Designing an antibody Fv against a HicB-like antitoxin protein from Methylomicrobium

The starting design was an antibody Fv modelled against a helix and neighbouring loops of a HicB-like antitoxin domain-containing protein from Methylomicrobium. All structures and binding outcomes here came from computational prediction, not measurement.

Target sequence: MRYLAIIEPAHNGFTAYSPDLPVCSVNSLTEEKAAEALKEALKRHIKKMKQGGLETPQSYCKTTVIEITF

Starting design: VH: QVQLQQWGAGLLKPSETLSLTCAVYGVSSKKPAVYWIRQPPGKGLEWIGEIYNYATTTYNPSLKSRVTISVDTSKNQFSLKLSSVTAADTAVYYCARYEYERRPRGYSLEYIWGQGTMVTVSS VL: DIQMTQSPSSLSASVGDRVTITCRASQSIYNELNWYQQKPGKAPKLLIYAASRLSSGVPSRFSGSGSGTDFTLTISSLQPEDFATYYCQQDYETPWTFGQGTKLEIK

In silico complex, binder last:
Amino acid sequence: MRYLAIIEPAHNGFTAYSPDLPVCSVNSLTEEKAAEALKEALKRHIKKMKQGGLETPQSYCKTTVIEITF
Amino acid sequence: QVQLQQWGAGLLKPSETLSLTCAVYGVSSKKPAVYWIRQPPGKGLEWIGEIYNYATTTYNPSLKSRVTISVDTSKNQFSLKLSSVTAADTAVYYCARYEYERRPRGYSLEYIWGQGTMVTVSS
Amino acid sequence: DIQMTQSPSSLSASVGDRVTITCRASQSIYNELNWYQQKPGKAPKLLIYAASRLSSGVPSRFSGSGSGTDFTLTISSLQPEDFATYYCQQDYETPWTFGQGTKLEIK
Repeated sequence: MRYLAIIEPAHNGFTAYSPDLPVCSVNSLTEEKAAEALKEALKRHIKKMKQGGLETPQSYCKTTVIEITF
Repeated sequence: QVQLQQWGAGLLKPSETLSLTCAVYGVSSKKPAVYWIRQPPGKGLEWIGEIYNYATTTYNPSLKSRVTISVDTSKNQFSLKLSSVTAADTAVYYCARYEYERRPRGYSLEYIWGQGTMVTVSS
Repeated sequence: DIQMTQSPSSLSASVGDRVTITCRASQSIYNELNWYQQKPGKAPKLLIYAASRLSSGVPSRFSGSGSGTDFTLTISSLQPEDFATYYCQQDYETPWTFGQGTKLEIK
């Protein structure tokens, strides 16, 4: 199962989250560590959802690049 | 709207078995999960255990030998039993669950608690 | 078991004050930390989940921050109805554990 990850600069490193499950927000000093921490958070929250009797969240978010000319 | 209502006997003698029930209403999940927490008067909170998938239980090691959590699957009614009670088991007992709610931007997490049942163990 | 240590155990503050309560986990729990408010005779009420996300219906003067082992609950402008005991709680692994509580008294 694949989820879109957003990694953005933060005060003390980087924040990573998925728009499809934003409760899984994590912070780390590097982009790579933030992505790894997000992966583990997603696995844990999806497990918790399944244990609560809920369906696995769908991956609906997509990316696109919009080029703006002036 | 998820709601939890709980009931059971509130006064016990030492060595008796505590028995509480928690009814879960308004869930969209196929097999809702419930956990139990207790709070002795004037003290902090202790997680007792959980049941999910109508069968799988996990208990706090401190209570594991005396605790049983079960479910009546036809009514979504969850039971807590704690055997061989002593005065140390005097507490308010809560049932609770977490719920992921779909939002326009993913999911939010809710923790929903029952109203609490005071259980007093006397001599 | 993951131990949760809150500081301070109690504090007094005036209406309008900024109040900060901290919580430390004995190991990393990532962002899987919740904050509760409890008034006498009532069940705990969720304020903050996932370290920093505000629960529905909770006033914006409440905020949470932190990740890993160190977490903070902040009330930006204390109100009279904020008199209560506050608990942090980890939901990272079972048994889920709570801090010992912080009693907030309004001067």

H: and L: mark the binder's heavy and light chains, and unprefixed residues belong to the target. Numbering is sequential along each chain.

The heavy chain covered the end of the helix, with H:Tyr98 against Lys48 and Gly52, and H:Tyr100 lying on Met49 and Leu54 while hydrogen bonding to His45. On the light chain, L:Glu32 formed salt bridges with Arg44 and Lys48, L:Asp91 paired with Lys48, and CDR-L2 rested on Pro22 and Val23. Each mutant was made from the best design so far, called the parent.

1. H:Pro32Ser reduced predicted binding. The CDR-H1 proline had only grazed Gly52, yet the mutant could not be placed reliably on the target. So slight a contact did not explain the result.

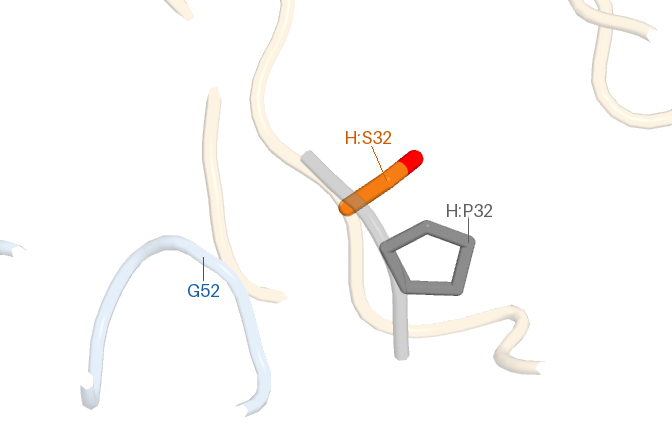
H:Pro32Ser beside Gly52, with the old side chain gray, the new one orange and the target blue. Dashes in these pictures mark polar contacts in a single prediction; the discussion ignores those that don't recur across predictions.

2. L:Glu32Asp outperformed the parent in silico and was carried forward. The shorter CDR-L1 acid kept the Arg44 salt bridge and exchanged the one with Lys48 for a hydrogen bond to His45. Lys48 gained contacts with H:Tyr100 and H:Tyr111, while hydrogen bonds involving H:Arg97, L:Asp91 and L:Tyr92 disappeared. The shorter reach may have let the helix settle more comfortably.

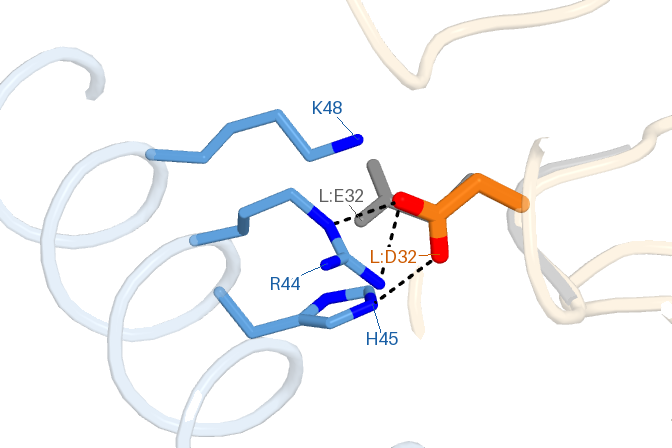
L:Glu32Asp with Arg44, His45 and Lys48.

3. With H:Asn53Gly and L:Arg53Tyr, predicted binding was reduced. The CDR-H2 asparagine had brushed Gln51, and the CDR-L2 arginine had lain against Pro22 and Val23. Glycine may have loosened its loop, but no dependable pose emerged and neither substitution was isolated.

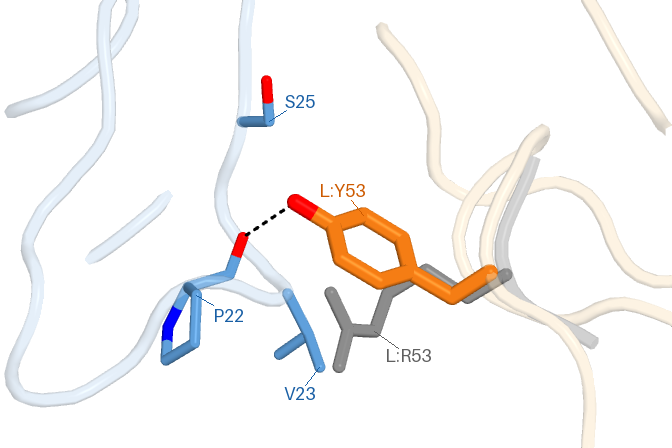
L:Arg53Tyr with Pro22, Val23 and Ser25.

4. The mutant carrying H:Tyr98Pro, H:Tyr100Trp and L:Tyr30Phe greatly underperformed in silico. The CDR-H3 tyrosines had hydrogen bonded to the Lys48 backbone and His45, while L:Tyr30 had touched Val26, Ala37 and Arg44. Changing them together left the binding mode uncertain, perhaps because too much of the interface was disturbed at once.

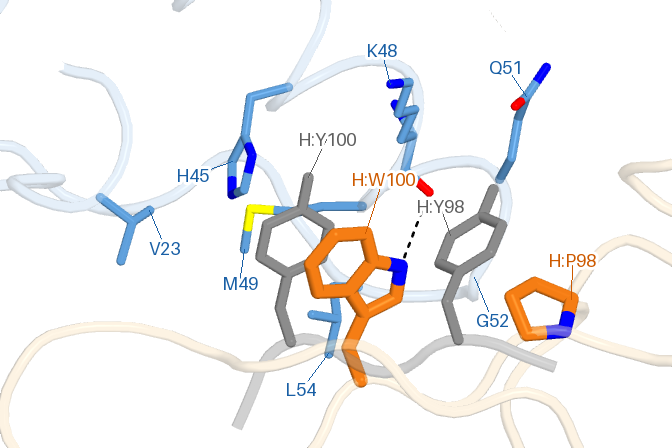
H:Tyr100Trp and H:Tyr98Pro with target residues including His45, Lys48, Met49 and Gly52.

5. H:Glu99Arg sharply reduced predicted binding. The glutamate had made no consistent target contact, and the mutant had no convincing placement. Reversing a charge between H:Tyr98 and H:Tyr100 may have upset the shape of CDR-H3 or repelled the basic target helix.

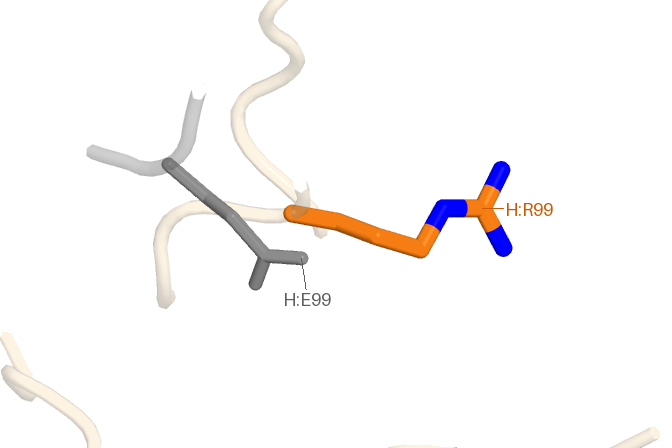
H:Glu99Arg, with no target residue near enough to draw.

6. H:Tyr98Trp with H:Tyr100Arg underperformed by a wide margin in silico. The tyrosines had together covered Lys48, Met49, Gly52 and Leu54, and their replacements could not be located with confidence. Arginine plausibly made a poor partner for a hydrophobic patch bordered by lysine, though the bulkier H:Trp98 could also have contributed.

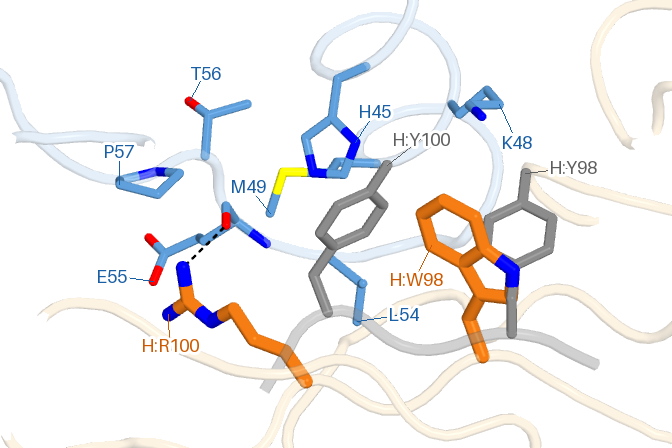
H:Tyr100Arg and H:Tyr98Trp with target residues including His45, Lys48, Met49 and Leu54.

7. H:Pro32Ser, H:Tyr98Pro and H:Glu101Arg together improved predicted binding, giving a new parent. H:Pro98 kept the Gly52 contact but released Lys48, H:Ser32 skimmed Lys50 through Gly53, and H:Arg101, like the glutamate, had no lasting contact. The pose shifted so that Gln51 gained a backbone-to-backbone hydrogen bond with H:Ala33 and a hydrogen bond with H:Tyr35, while H:Tyr100 lost its bond to His45 and H:Tyr111 its bond to Lys48. The serine and proline had each appeared in unsuccessful mutants, so the benefit probably depended on the combination.

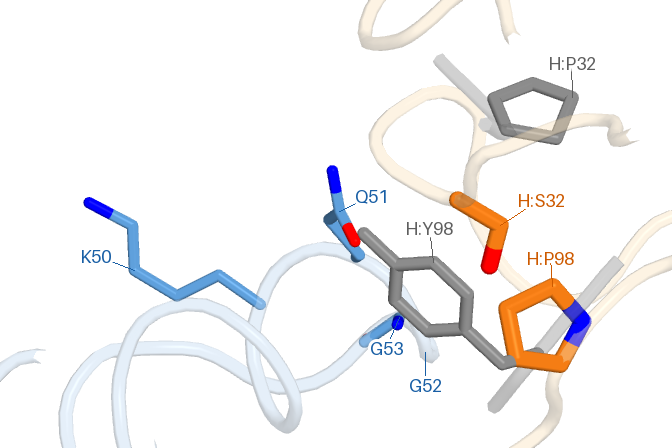
H:Tyr98Pro and H:Pro32Ser near Lys50 through Gly53, with the old binder laid onto the new pose.

8. H:Lys30Thr plus H:Tyr100Trp left predicted binding essentially unchanged, and the parent was retained. Neither H:Lys30 nor its replacement engaged the target consistently. Tryptophan kept the tyrosine's packing, reached His45, and hydrogen bonded to the Lys48 backbone in place of the Gly52 backbone, but the pair brought no net gain.

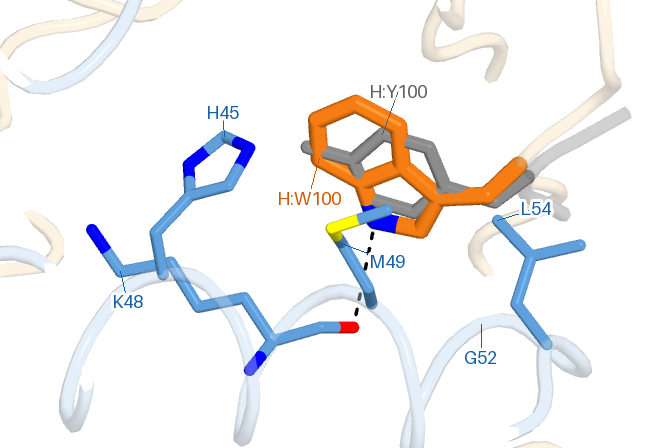
H:Tyr100Trp with His45, Lys48, Met49, Gly52 and Leu54.

9. After L:Asp32Glu and L:Tyr92Glu, predicted binding was greatly reduced. In this parent the aspartate had bridged Arg44 and Lys48, and the CDR-L3 tyrosine had leaned on Arg44. The mutant found no reliable pose, suggesting that extra negative charge could not replace a well-placed short acid and an aromatic ring.

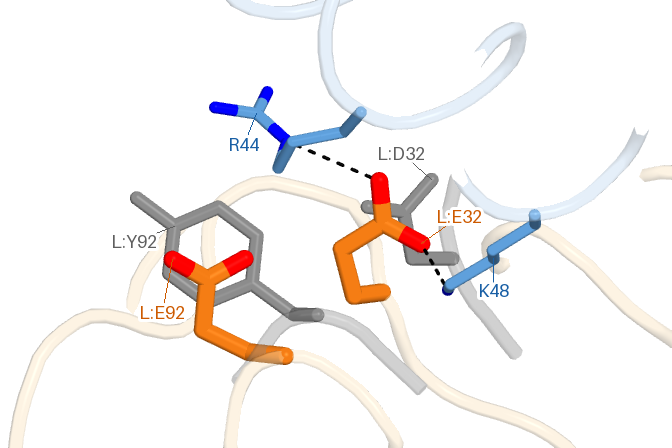
L:Asp32Glu and L:Tyr92Glu with Arg44 and Lys48.

10. H:Thr56Asp plus H:Tyr100Trp outperformed in silico, and both were kept. The larger ring again added His45 to the packing and bonded to the Lys48 backbone. H:Asp56 in CDR-H2, like the threonine, made no stable target contact, so these contacts did not explain the difference from mutant 8. Longer-range attraction to the basic helix was one possibility.

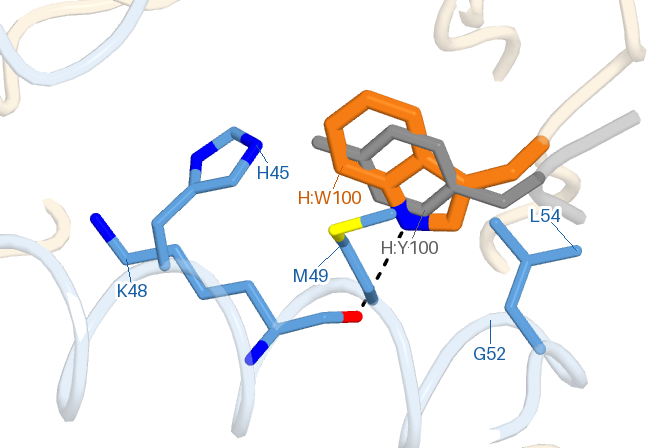
H:Tyr100Trp among His45, Lys48, Met49, Gly52 and Leu54.

11. Combining H:Ser32Pro, H:Trp100Tyr and L:Tyr30Met strongly reduced predicted binding. This removed the indole spanning His45, Met49 and Leu54, the serine near Gln51, and the light-chain ring touching Ala37. With no trustworthy pose, the loss could not be assigned to any one substitution.

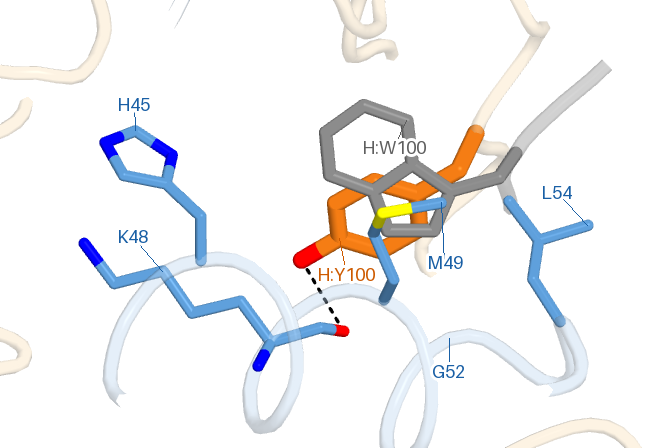
H:Trp100Tyr with His45, Lys48, Met49, Gly52 and Leu54.

12. H:Ala33Pro with H:Tyr52Phe heavily underperformed in silico. The alanine had shared a backbone hydrogen bond with Gln51, and the tyrosine had rested on Lys50 and Gln51. Proline lacks a backbone NH and may have broken that bond, although the mutant's placement was uncertain and the missing hydroxyl could also have mattered.

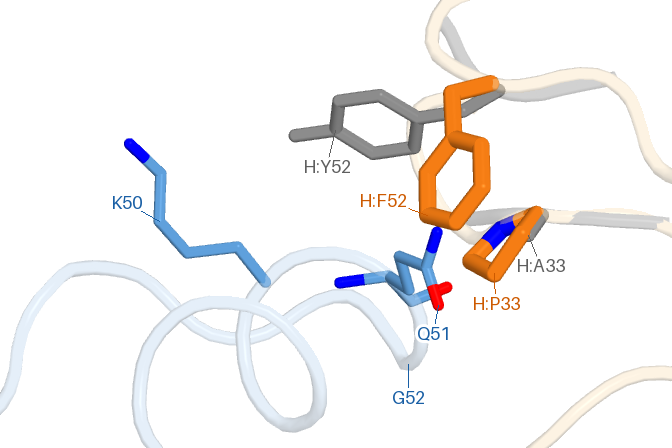
H:Tyr52Phe and H:Ala33Pro near Lys50, Gln51 and Gly52, with the mutant laid onto the parent's pose.

13. With H:Ser32Tyr and L:Arg53Tyr, predicted binding improved, and this mutant became the parent. H:Tyr32 touched the helix end only lightly, as serine had. L:Tyr53 stayed on Val23 but lost the arginine's bond to the Pro22 backbone. Elsewhere H:Pro98 gained packing against Gln51 and H:Ser29 left Gly53. These small changes did not clearly account for the gain.

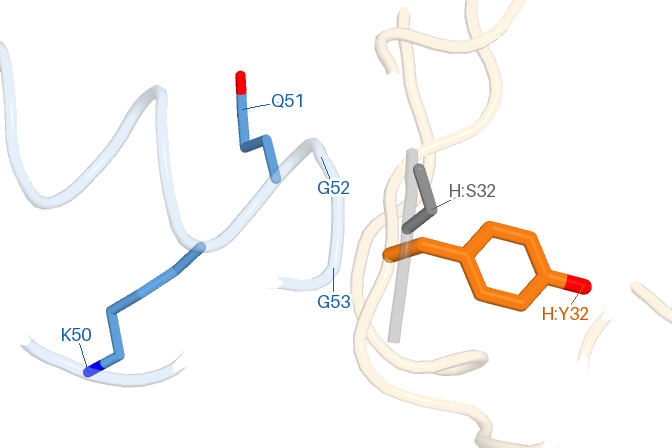
H:Ser32Tyr with Lys50, Gln51, Gly52 and Gly53.

14. H:Tyr52Gln and L:Asn31Ile greatly reduced predicted binding. Glutamine traded aromatic packing on Lys50 and Gln51 for a hydrogen bond to Gln51, while isoleucine traded a bond to the Val23 backbone for packing. L:Asp91 also lost its backbone bond to Lys48. The new contacts, including a backbone bond between H:Lys31 and Gly53, apparently did not compensate.

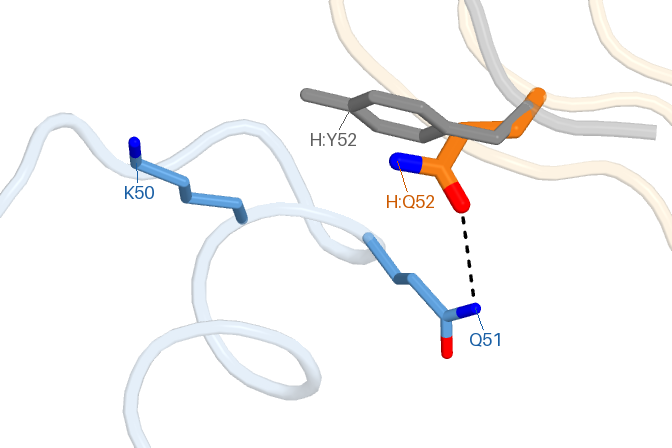
H:Tyr52Gln with Lys50 and Gln51.

15. The H:Tyr35Leu and H:Glu50Phe mutant underperformed severely in silico. Both original side chains had hydrogen bonded to Gln51. Leucine lost touch with the target and phenylalanine offered only packing, which probably left the glutamine's amide short of polar partners. H:Pro98 also came away from Gln51.

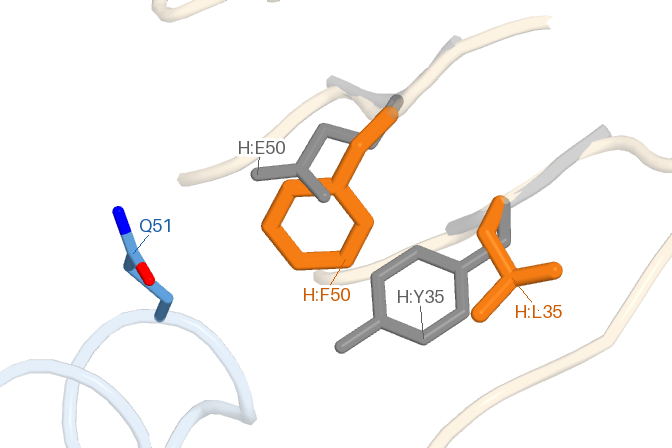
H:Glu50Phe and H:Tyr35Leu around Gln51, with the old binder laid onto the new pose.

16. H:Tyr32Arg with H:Trp100Tyr reduced predicted binding. Arginine settled against Gly53, while the smaller CDR-H3 ring gave up His45 and bonded to the backbone of Gly52 instead of Lys48. The parent's salt bridge between H:Lys31 and Glu55 also vanished. Either loop could have been responsible.

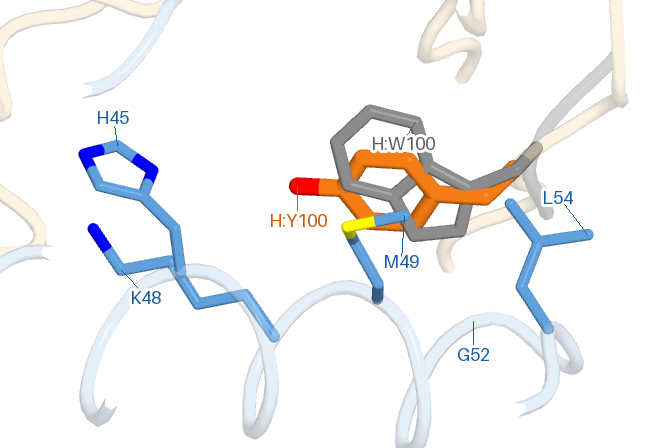
H:Trp100Tyr beside His45, Lys48, Met49, Gly52 and Leu54.

17. H:Tyr32Asn and L:Tyr30Arg underperformed the parent in silico. Asparagine gained hydrogen bonds to the Gly52 and Gly53 backbone, but H:Lys31 lost Glu55 and H:Tyr35 lost Gln51. Arginine replaced packing on Val26 with a positive charge close to Arg44, a likely source of repulsion.

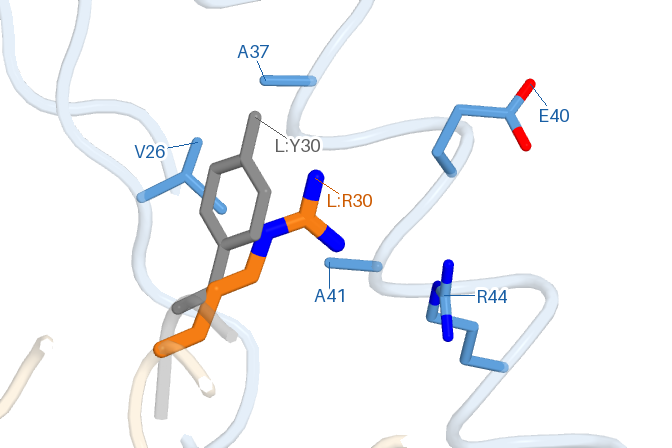
L:Tyr30Arg with Val26, Ala37, Glu40, Ala41 and Arg44.

The best design overall was mutant 13, carrying H:Pro32Tyr, H:Thr56Asp, H:Tyr98Pro, H:Tyr100Trp, H:Glu101Arg, L:Glu32Asp and L:Arg53Tyr relative to the start. Its predicted binding was greatly improved over the starting design, and its interface was modelled with moderate confidence.

Final design: VH: QVQLQQWGAGLLKPSETLSLTCAVYGVSSKKYAVYWIRQPPGKGLEWIGEIYNYADTTYNPSLKSRVTISVDTSKNQFSLKLSSVTAADTAVYYCARPEWRRRPRGYSLEYIWGQGTMVTVSS VL: DIQMTQSPSSLSASVGDRVTITCRASQSIYNDLNWYQQKPGKAPKLLIYAASYLSSGVPSRFSGSGSGTDFTLTISSLQPEDFATYYCQQDYETPWTFGQGTKLEIK

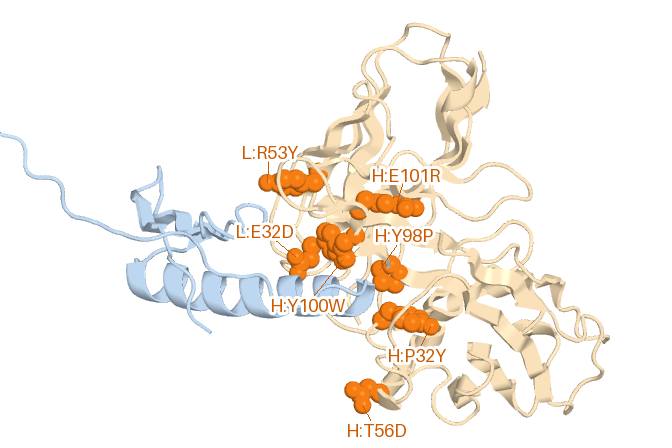
The final complex, with the target pale blue, the binder pale orange and side chains that differ from the start as orange spheres.

Against this target, the predictions favored short acids facing Arg44 and Lys48 (L:Asp32 and L:Asp91), with the ring of L:Tyr92 alongside. Around Gln51 they favored hydrogen-bond partners (H:Tyr35, H:Glu50 and the H:Ala33 backbone), flanked by packing from H:Tyr52 and H:Pro98. A large aromatic, H:Trp100, suited the His45, Met49 and Leu54 patch, while Val23 took a backbone hydrogen bond from L:Asn31 and packing from L:Tyr53. Only L:Glu32Asp improved predicted binding as a lone substitution, so the other gains belonged to combinations.

The predictions disfavored arginine in place of H:Glu99 and, less cleanly, in place of H:Tyr100 or L:Tyr30. They also went against mutants that put proline in place of H:Ala33 or hydrophobic side chains where Gln51 and the Val23 backbone had found hydrogen-bond partners.